Side-chain recognition between a nanobody and a histidine kinase

The target was a sensor histidine kinase from Bradyrhizobium, possibly a single domain of the protein.

Target sequence: MLTREMGHRVKNSLASVVAMLRIQAFGTHSTDAKRALEEAGSRVAAIAQVHDHLSQASQIGLIDVDVFLNDFCSRLQRVAGTNVLRCDADPIRLSADHAVPLGLLINELVSNAMKHAYPGRSGPIDISARDIDGCLHLSVSDQGVGLPDGFDIDQPRASLGFRMIKGMVQQLRGHLTVGSNKPTGTRVLFELPLLPSADGVAPAVALVTADRRALEVAR

Starting nanobody: QVQLVESGGGLVQAGGSLRLSCAASGINISDYDLGWYRQAPGKERELVAGIKSYNGSPYYADSVKGRFTISRDNAKNTVYLQMNSLKPEDTAVYYCAAEGLSRDNKDYWGQGTQVTVSS

Predicted structure:
Amino acid sequence: MLTREMGHRVKNSLASVVAMLRIQAFGTHSTDAKRALEEAGSRVAAIAQVHDHLSQASQIGLIDVDVFLNDFCSRLQRVAGTNVLRCDADPIRLSADHAVPLGLLINELVSNAMKHAYPGRSGPIDISARDIDGCLHLSVSDQGVGLPDGFDIDQPRASLGFRMIKGMVQQLRGHLTVGSNKPTGTRVLFELPLLPSADGVAPAVALVTADRRALEVAR
Amino acid sequence: QVQLVESGGGLVQAGGSLRLSCAASGINISDYDLGWYRQAPGKERELVAGIKSYNGSPYYADSVKGRFTISRDNAKNTVYLQMNSLKPEDTAVYYCAAEGLSRDNKDYWGQGTQVTVSS
């Protein structure tokens, strides 16, 4: 009850931030600045929608990926113009701690497809989530013009969108693969293990210990 | 051990039909992009048809659209290529492939089956 009320308040506060960013974008004459404000608004709106979903979740600490993805796709379809978004997901449960970075990742991947796949036209954008041997396979695919020759997701890029994608993949501790879709287009695959690591490695404990030591300088 | 085994090739007259089968073992074909490729003598291997893993939708090379139909049977772990209105230009060795996009999934190929279309 109290957690749901706090989630609703967060959503409303973020909706106010989106409204302020939109007003600022309308008042801005620079094309680059206007675009940056609109992109920031889209990202804040994605976070707000994640919190709205979490406030309506039936189980504490978990999200149902199929419900989450369908809700997310409904919002994105309203801003997709004439592109057709199609979402399909297996019944997968994730920790709610993954919801914000996953929502931001999806937002950036779909935004990239909408911006780049179909110059001068529109086309389908397919978003799917599958459980394959205890691993989430989230893909965003289009049938558009495809990637430039020699594209490498790991090369440094100036774009804020690419830096956000890399950051969210790292925060989720997942892996991103970018390749061609057949016969044409781009497919982006995000992989996230649903089970604890099988390697027996405990790097998170080591990282926390190092961070605590750095933060506890006064001792 | 992963195996893809093609069957159904042979000699056929122009205008005729053949149905190729590819039985998979050691993998679940629903987890892979599935494809049929062909290679004529002296030419590079080319895509003929495929099925996308994420939504099961088929896709075709322009040269075979309307004549060939790809399908799969997940219960039998088998992918098919129905080839109608065959032309001498369709003569090639046909290969089945299971293609992974993921860094941990590798591509698997069959040994191939000969299709010969006589004029």

The site lay mainly on β-strands, where charged and polar residues mixed with I132 and L189, and extended to loop residues including D133, K182 and P183. The nanobody is numbered sequentially and ends at 119, so all higher numbers belong to the target. All structures and binding outcomes were computed, and none was measured.

1. The first mutant combined D31N in CDR1 with G100R in CDR3. D31 rested on target I132 near the like-charged D133, while G100 had no steady contact. The pair was strongly favored by the calculation and became the current lead. N31 stayed against I132, and R100 only grazed I132 and H137. Removing an acid beside D133 and adding positive charge may both have helped.

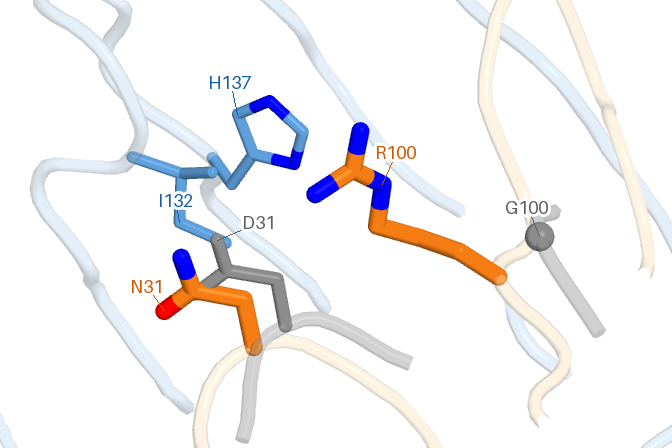
D31N and G100R beside target I132 and H137, with old side chains gray, new ones orange and target residues blue. Here and below, any dashes link polar atoms that lie close in one sampled model; a bond that most other predictions lack is treated as absent in the text.

2. Y54L in CDR2 was paired with L101I. Y54 lay against target D126, S141 and R187, its backbone hydrogen-bonded to R130; L101 touched T177, G179, R187 and L189. Binding was predicted to weaken greatly, and both substitutions were dropped. In a shifted pose, L54 reached only D126 and I101 only R187, suggesting that these side chains covered the strands poorly.

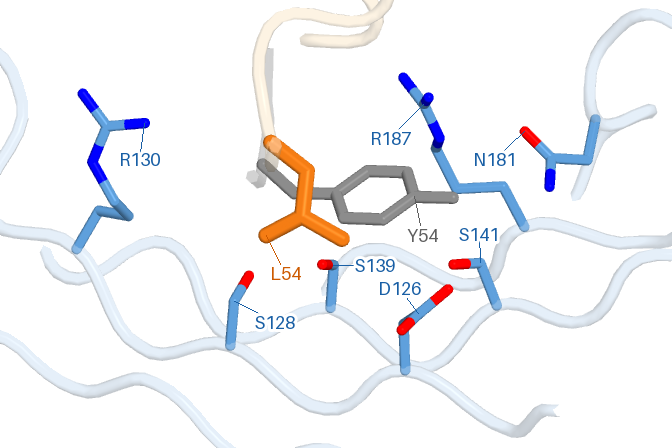
Y54L with target D126, R130, S141, R187 and neighbors.

3. K52D and L101F replaced a CDR2 lysine hydrogen-bonded to the backbone of target K182 and the leucine lying across T177, G179, R187 and L189. This mutant outperformed the current lead in silico and replaced it. The pose shifted: D52 formed a salt bridge with R187, F101 added V178 to the leucine's contacts, and Y54 moved toward I132 and H137. An acid plausibly suited the neighborhood of R187 better than lysine, although the ring may also have contributed.

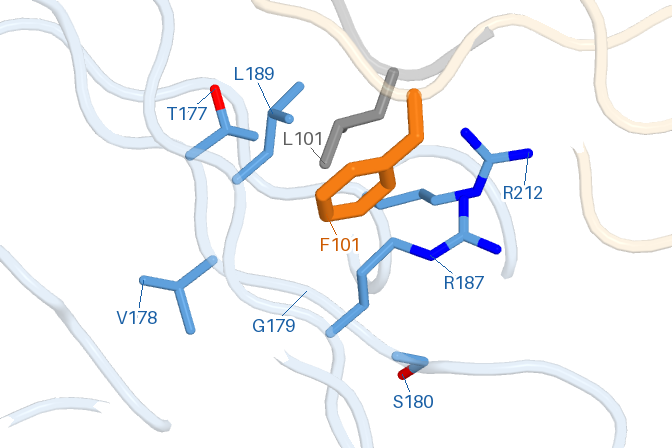
L101F with target T177, V178, G179, R187 and L189, the old binder overlaid on the new pose.

4. Next came Y54F and D107E. Y54 now contacted target S128, R130, I132, S139, R187 and L189 and hydrogen-bonded to H137; D107 had no steady partner. The calculation strongly disfavored the mutant, which was set aside. The nanobody shifted, leaving F54 against only S139 and R187, while E107 remained unengaged. The tyrosine hydroxyl had probably helped seat the ring.

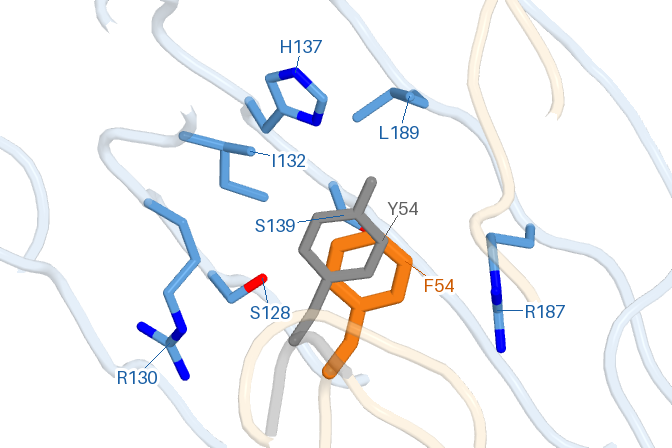
Y54F among target S128, R130, I132, H137, S139, R187 and L189.

5. F101Y and R103G altered the ring covering target T177 to G179, R187 and L189, and an arginine that rested on H175 with its backbone hydrogen-bonded to E191. Together they were predicted to be very damaging and were discarded. Y101 hydrogen-bonded to the G179 backbone but covered less surface, and G103 lost both partners. Glycine may have loosened CDR3 as well as removing a contact.

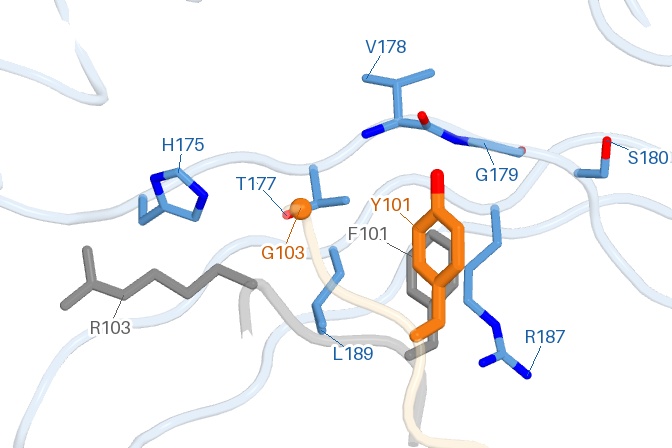
F101Y and R103G near target H175, G179 and R187.

6. S57N and P58T changed CDR2 residues that had no steady target contact. The mutant was predicted to bind more tightly and became the current lead. N57 hydrogen-bonded to target D126, and the binder's N55 settled against the same aspartate. T58 made no lasting contact, so the gain may have come from the amide's reach or from a backbone freed of proline.

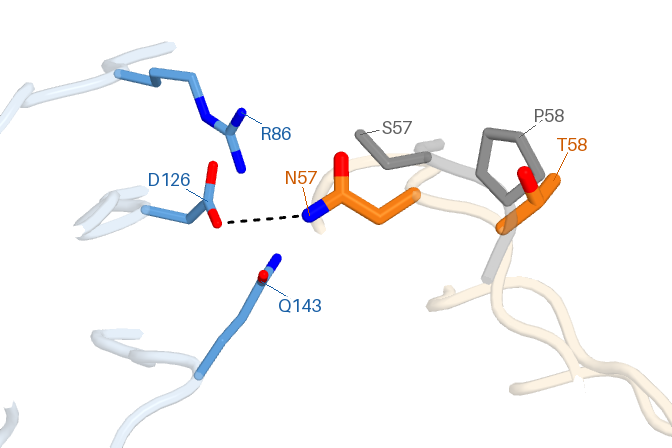
S57N and P58T with target R86, D126 and Q143.

7. N31Q was combined with Y59G. N31 lay on target I132, and Y59 on K182 and P183. The mutant underperformed in silico and was not kept. Q31 merely brushed D133, and G59 scarcely met P183. Stripping the side chain from position 59 probably left the target loop uncovered, though the loss at I132 could also have counted.

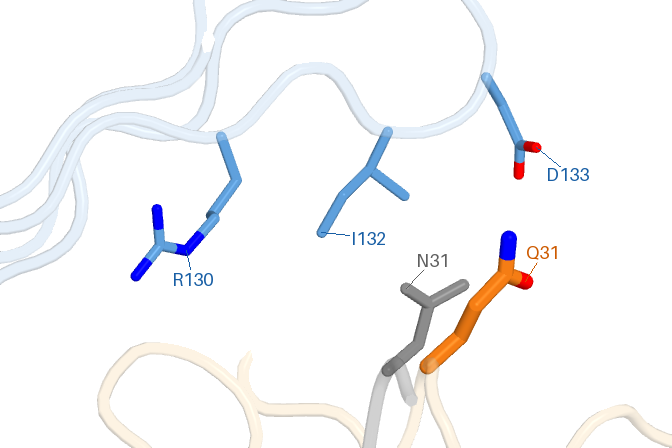
N31Q near target R130, I132 and D133.

8. Y54W and E99W replaced the tyrosine hydrogen-bonded to target H137 and a glutamate salt-bridged to K182. Predicted binding weakened sharply, so the current lead stood. No reliable pose emerged. Crowding by the larger rings and loss of the charge pair were both possible causes.

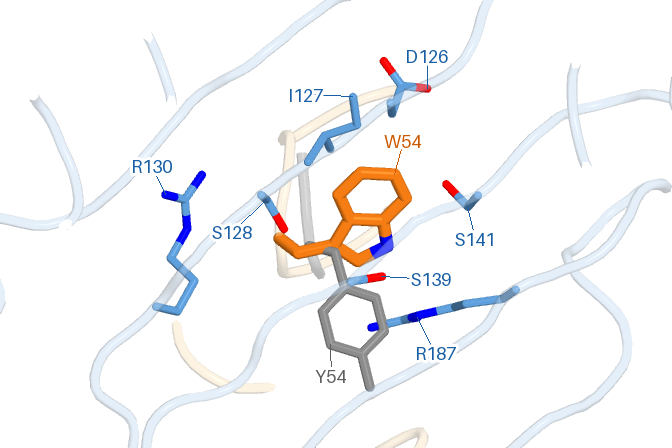
Y54W with target S128, R130, S139, R187 and neighbors.

9. This mutant carried F101M and S102L. F101 spanned target T177 to G179, R187 and L189, while S102 lightly touched H137, T177, L189 and E191. It was heavily disfavored by the calculation and abandoned. M101 kept all those partners except L189, L102 pressed on H137 and E191, and the binder's R103 lost its backbone bond to E191. A bulky nonpolar group beside that glutamate may have disturbed CDR3.

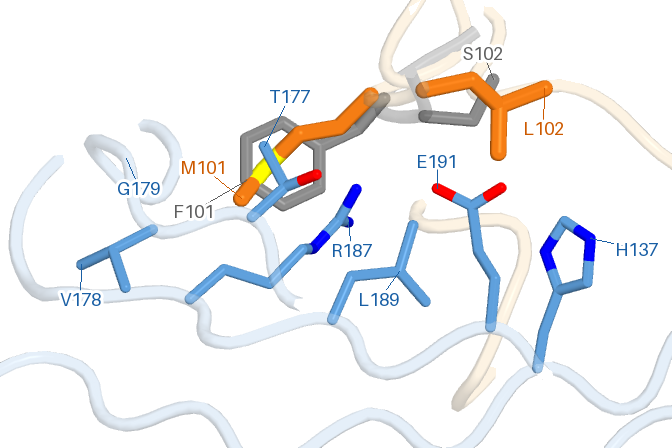
F101M and S102L near target H137, T177, R187, L189 and E191.

10. F101H and S102D put polar residues in place of the same well-packed ring and lightly engaged serine. They were predicted to be tolerated, with essentially no change, and the current lead was retained. H101 made only glancing contacts, and D102 lay on target H137 near the like-charged E191. These contacts did not explain the tolerance, but close packing at position 101 appeared dispensable.

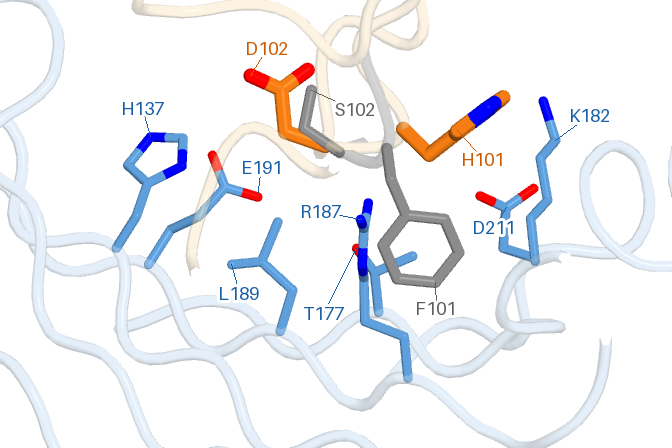
F101H and S102D near target H137, T177, L189 and E191, the old binder overlaid on the new pose.

11. S53L accompanied F101R. The S53 backbone hydrogen-bonded to target R130, and F101 covered the patch around T177 and L189. The combination was predicted to be advantageous and became the current lead. L53 kept the backbone bond and took over contact with I132 from the binder's Y54, while N55 replaced N57 in bonding to D126. Since R101 only skimmed T177 and L189, leucine meeting isoleucine was the likelier source of the gain.

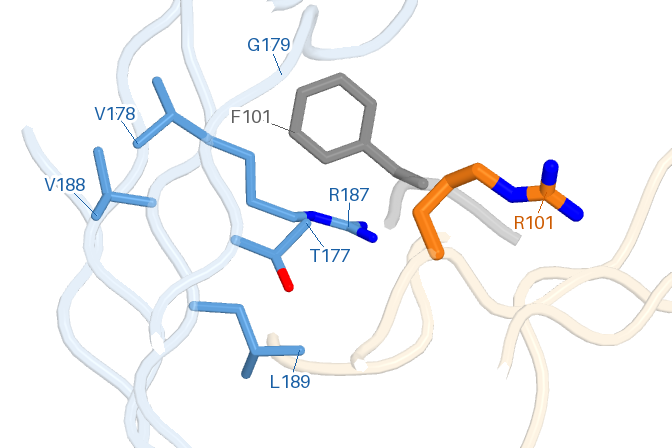
F101R with target T177, V178, G179, R187, V188 and L189.

12. S30Y and Y54G changed a serine that grazed target R130 and the tyrosine lying across R130, H137, S139, R187 and L189. The mutant was predicted to bind far more weakly and was dropped. Y30 packed and hydrogen-bonded against R130, but G54 made only faint contacts, and the binder's L53 left I132. The added ring apparently could not compensate for the missing one.

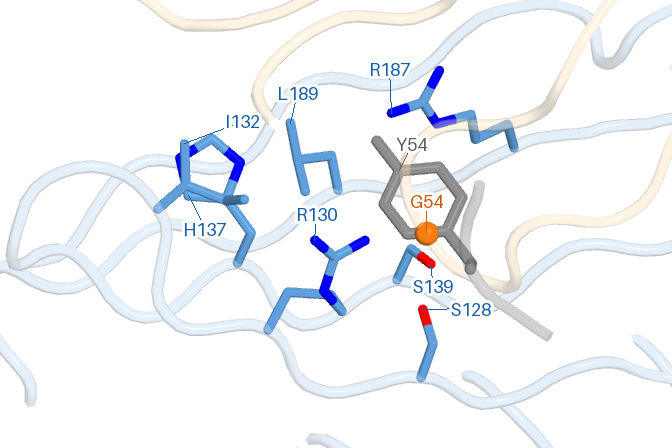
Y54G among target S128, R130, I132, H137, S139, R187 and L189.

13. L53F was tested with R103K. L53 engaged target I132 and R130; R103 engaged H175 and E191. The mutant underperformed in silico, leaving the current lead in place. K103 preserved both contacts. F53 still met I132 but lost its backbone bond to R130, and the binder's N31 and N55 lost their links to I132 and D126, respectively. The bulkier ring may have displaced its neighbors.

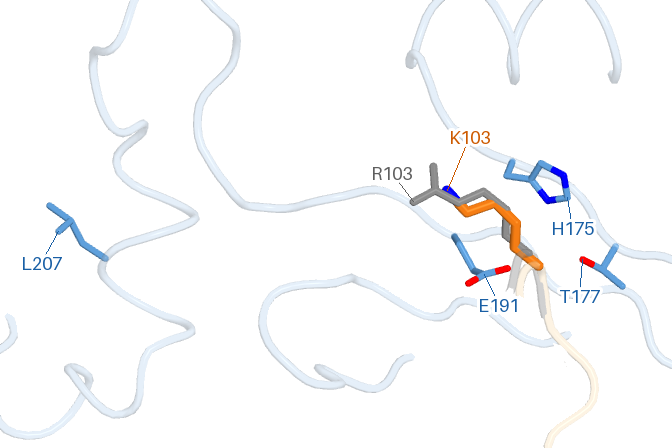
R103K with target H175, T177, E191 and L207.

14. S102K and N105V replaced the serine loosely touching target H137, T177, L189 and E191 and an asparagine without steady contacts. They were predicted to weaken binding and were not adopted. K102 formed a salt bridge with E191, and V105 stayed unengaged. However, the pose shifted, breaking the binder's D33 salt bridge to R187 and its Y37 hydrogen bond to K182. The new charge pair seemingly cost more than it supplied.

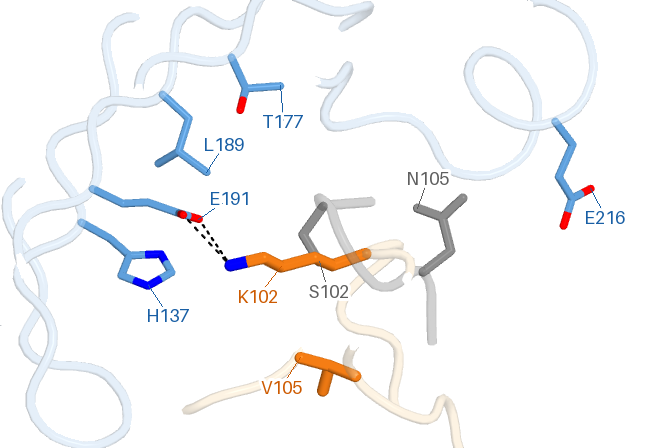
S102K and N105V with target H137, T177, L189, E191 and E216.

15. D52K and L53S restored the starting residues where D52 paired with target R187 and L53 contacted R130 and I132. The calculation strongly disfavored this reversion, and it was discarded. No dependable pose was found. Lysine probably faced repulsion from R187 in this setting, while serine offered I132 little nonpolar surface.

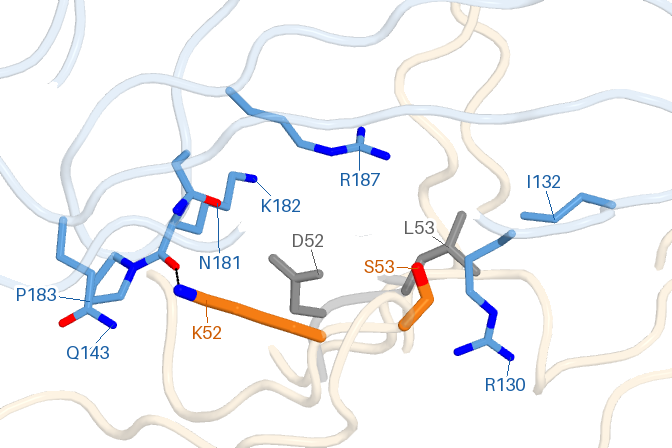
D52K and L53S near target R130, I132, K182 and R187.

16. N31Q was joined by Y59M, changing the residues that rested on target I132 and on K182 and P183, respectively. Predicted binding was about the same, and the current lead was kept. Q31 held I132, M59 held P183, and the binder's L47 now met K182. This hinted that glycine caused the loss in mutant 7, although the backgrounds differed.

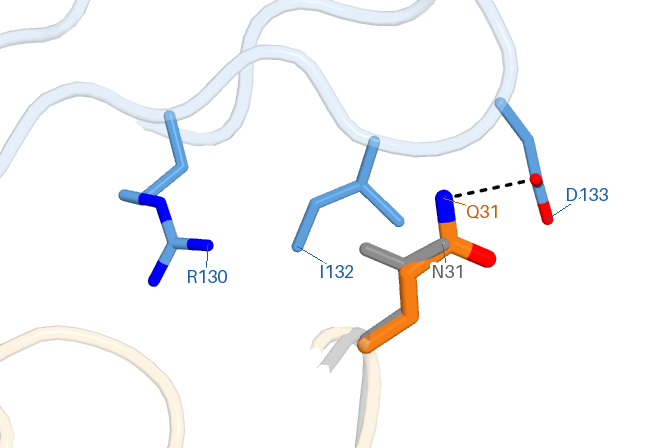
N31Q beside target R130, I132 and D133.

The best design was mutant 11, carrying D31N, K52D, S53L, S57N, P58T, G100R and L101R. It was predicted to bind far more tightly than the starting nanobody, with a confidently modelled interface.

Final nanobody: QVQLVESGGGLVQAGGSLRLSCAASGINISNYDLGWYRQAPGKERELVAGIDLYNGNTYYADSVKGRFTISRDNAKNTVYLQMNSLKPEDTAVYYCAAERRSRDNKDYWGQGTQVTVSS

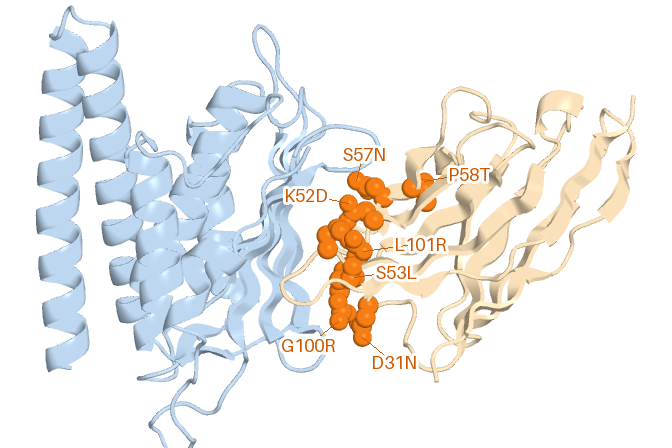
The final complex, with the target pale blue, the binder pale orange and side chains differing from the start as orange spheres.

Because substitutions came in pairs, individual preferences remained inferences. The predictions favored tyrosine at binder position 54, covering the strands and hydrogen-bonding to target H137; every mutant replacing it fared far worse. Around it, they favored acids at 33 and 52 for R187, leucine at 53 for I132, a neutral amide at 31, and amides at 55 and 57 near D126. Binder Y37 and E99 held target K182, while tyrosine or methionine at 59 covered P183. In the final model, R100 paired with target D133, and R103 engaged H175 and E191. Position 101 accepted varied chemistry. The calculations argued against glycine at 59 or 103, phenylalanine at 53, leucine or lysine at 102, and new contacts gained by displacing established ones.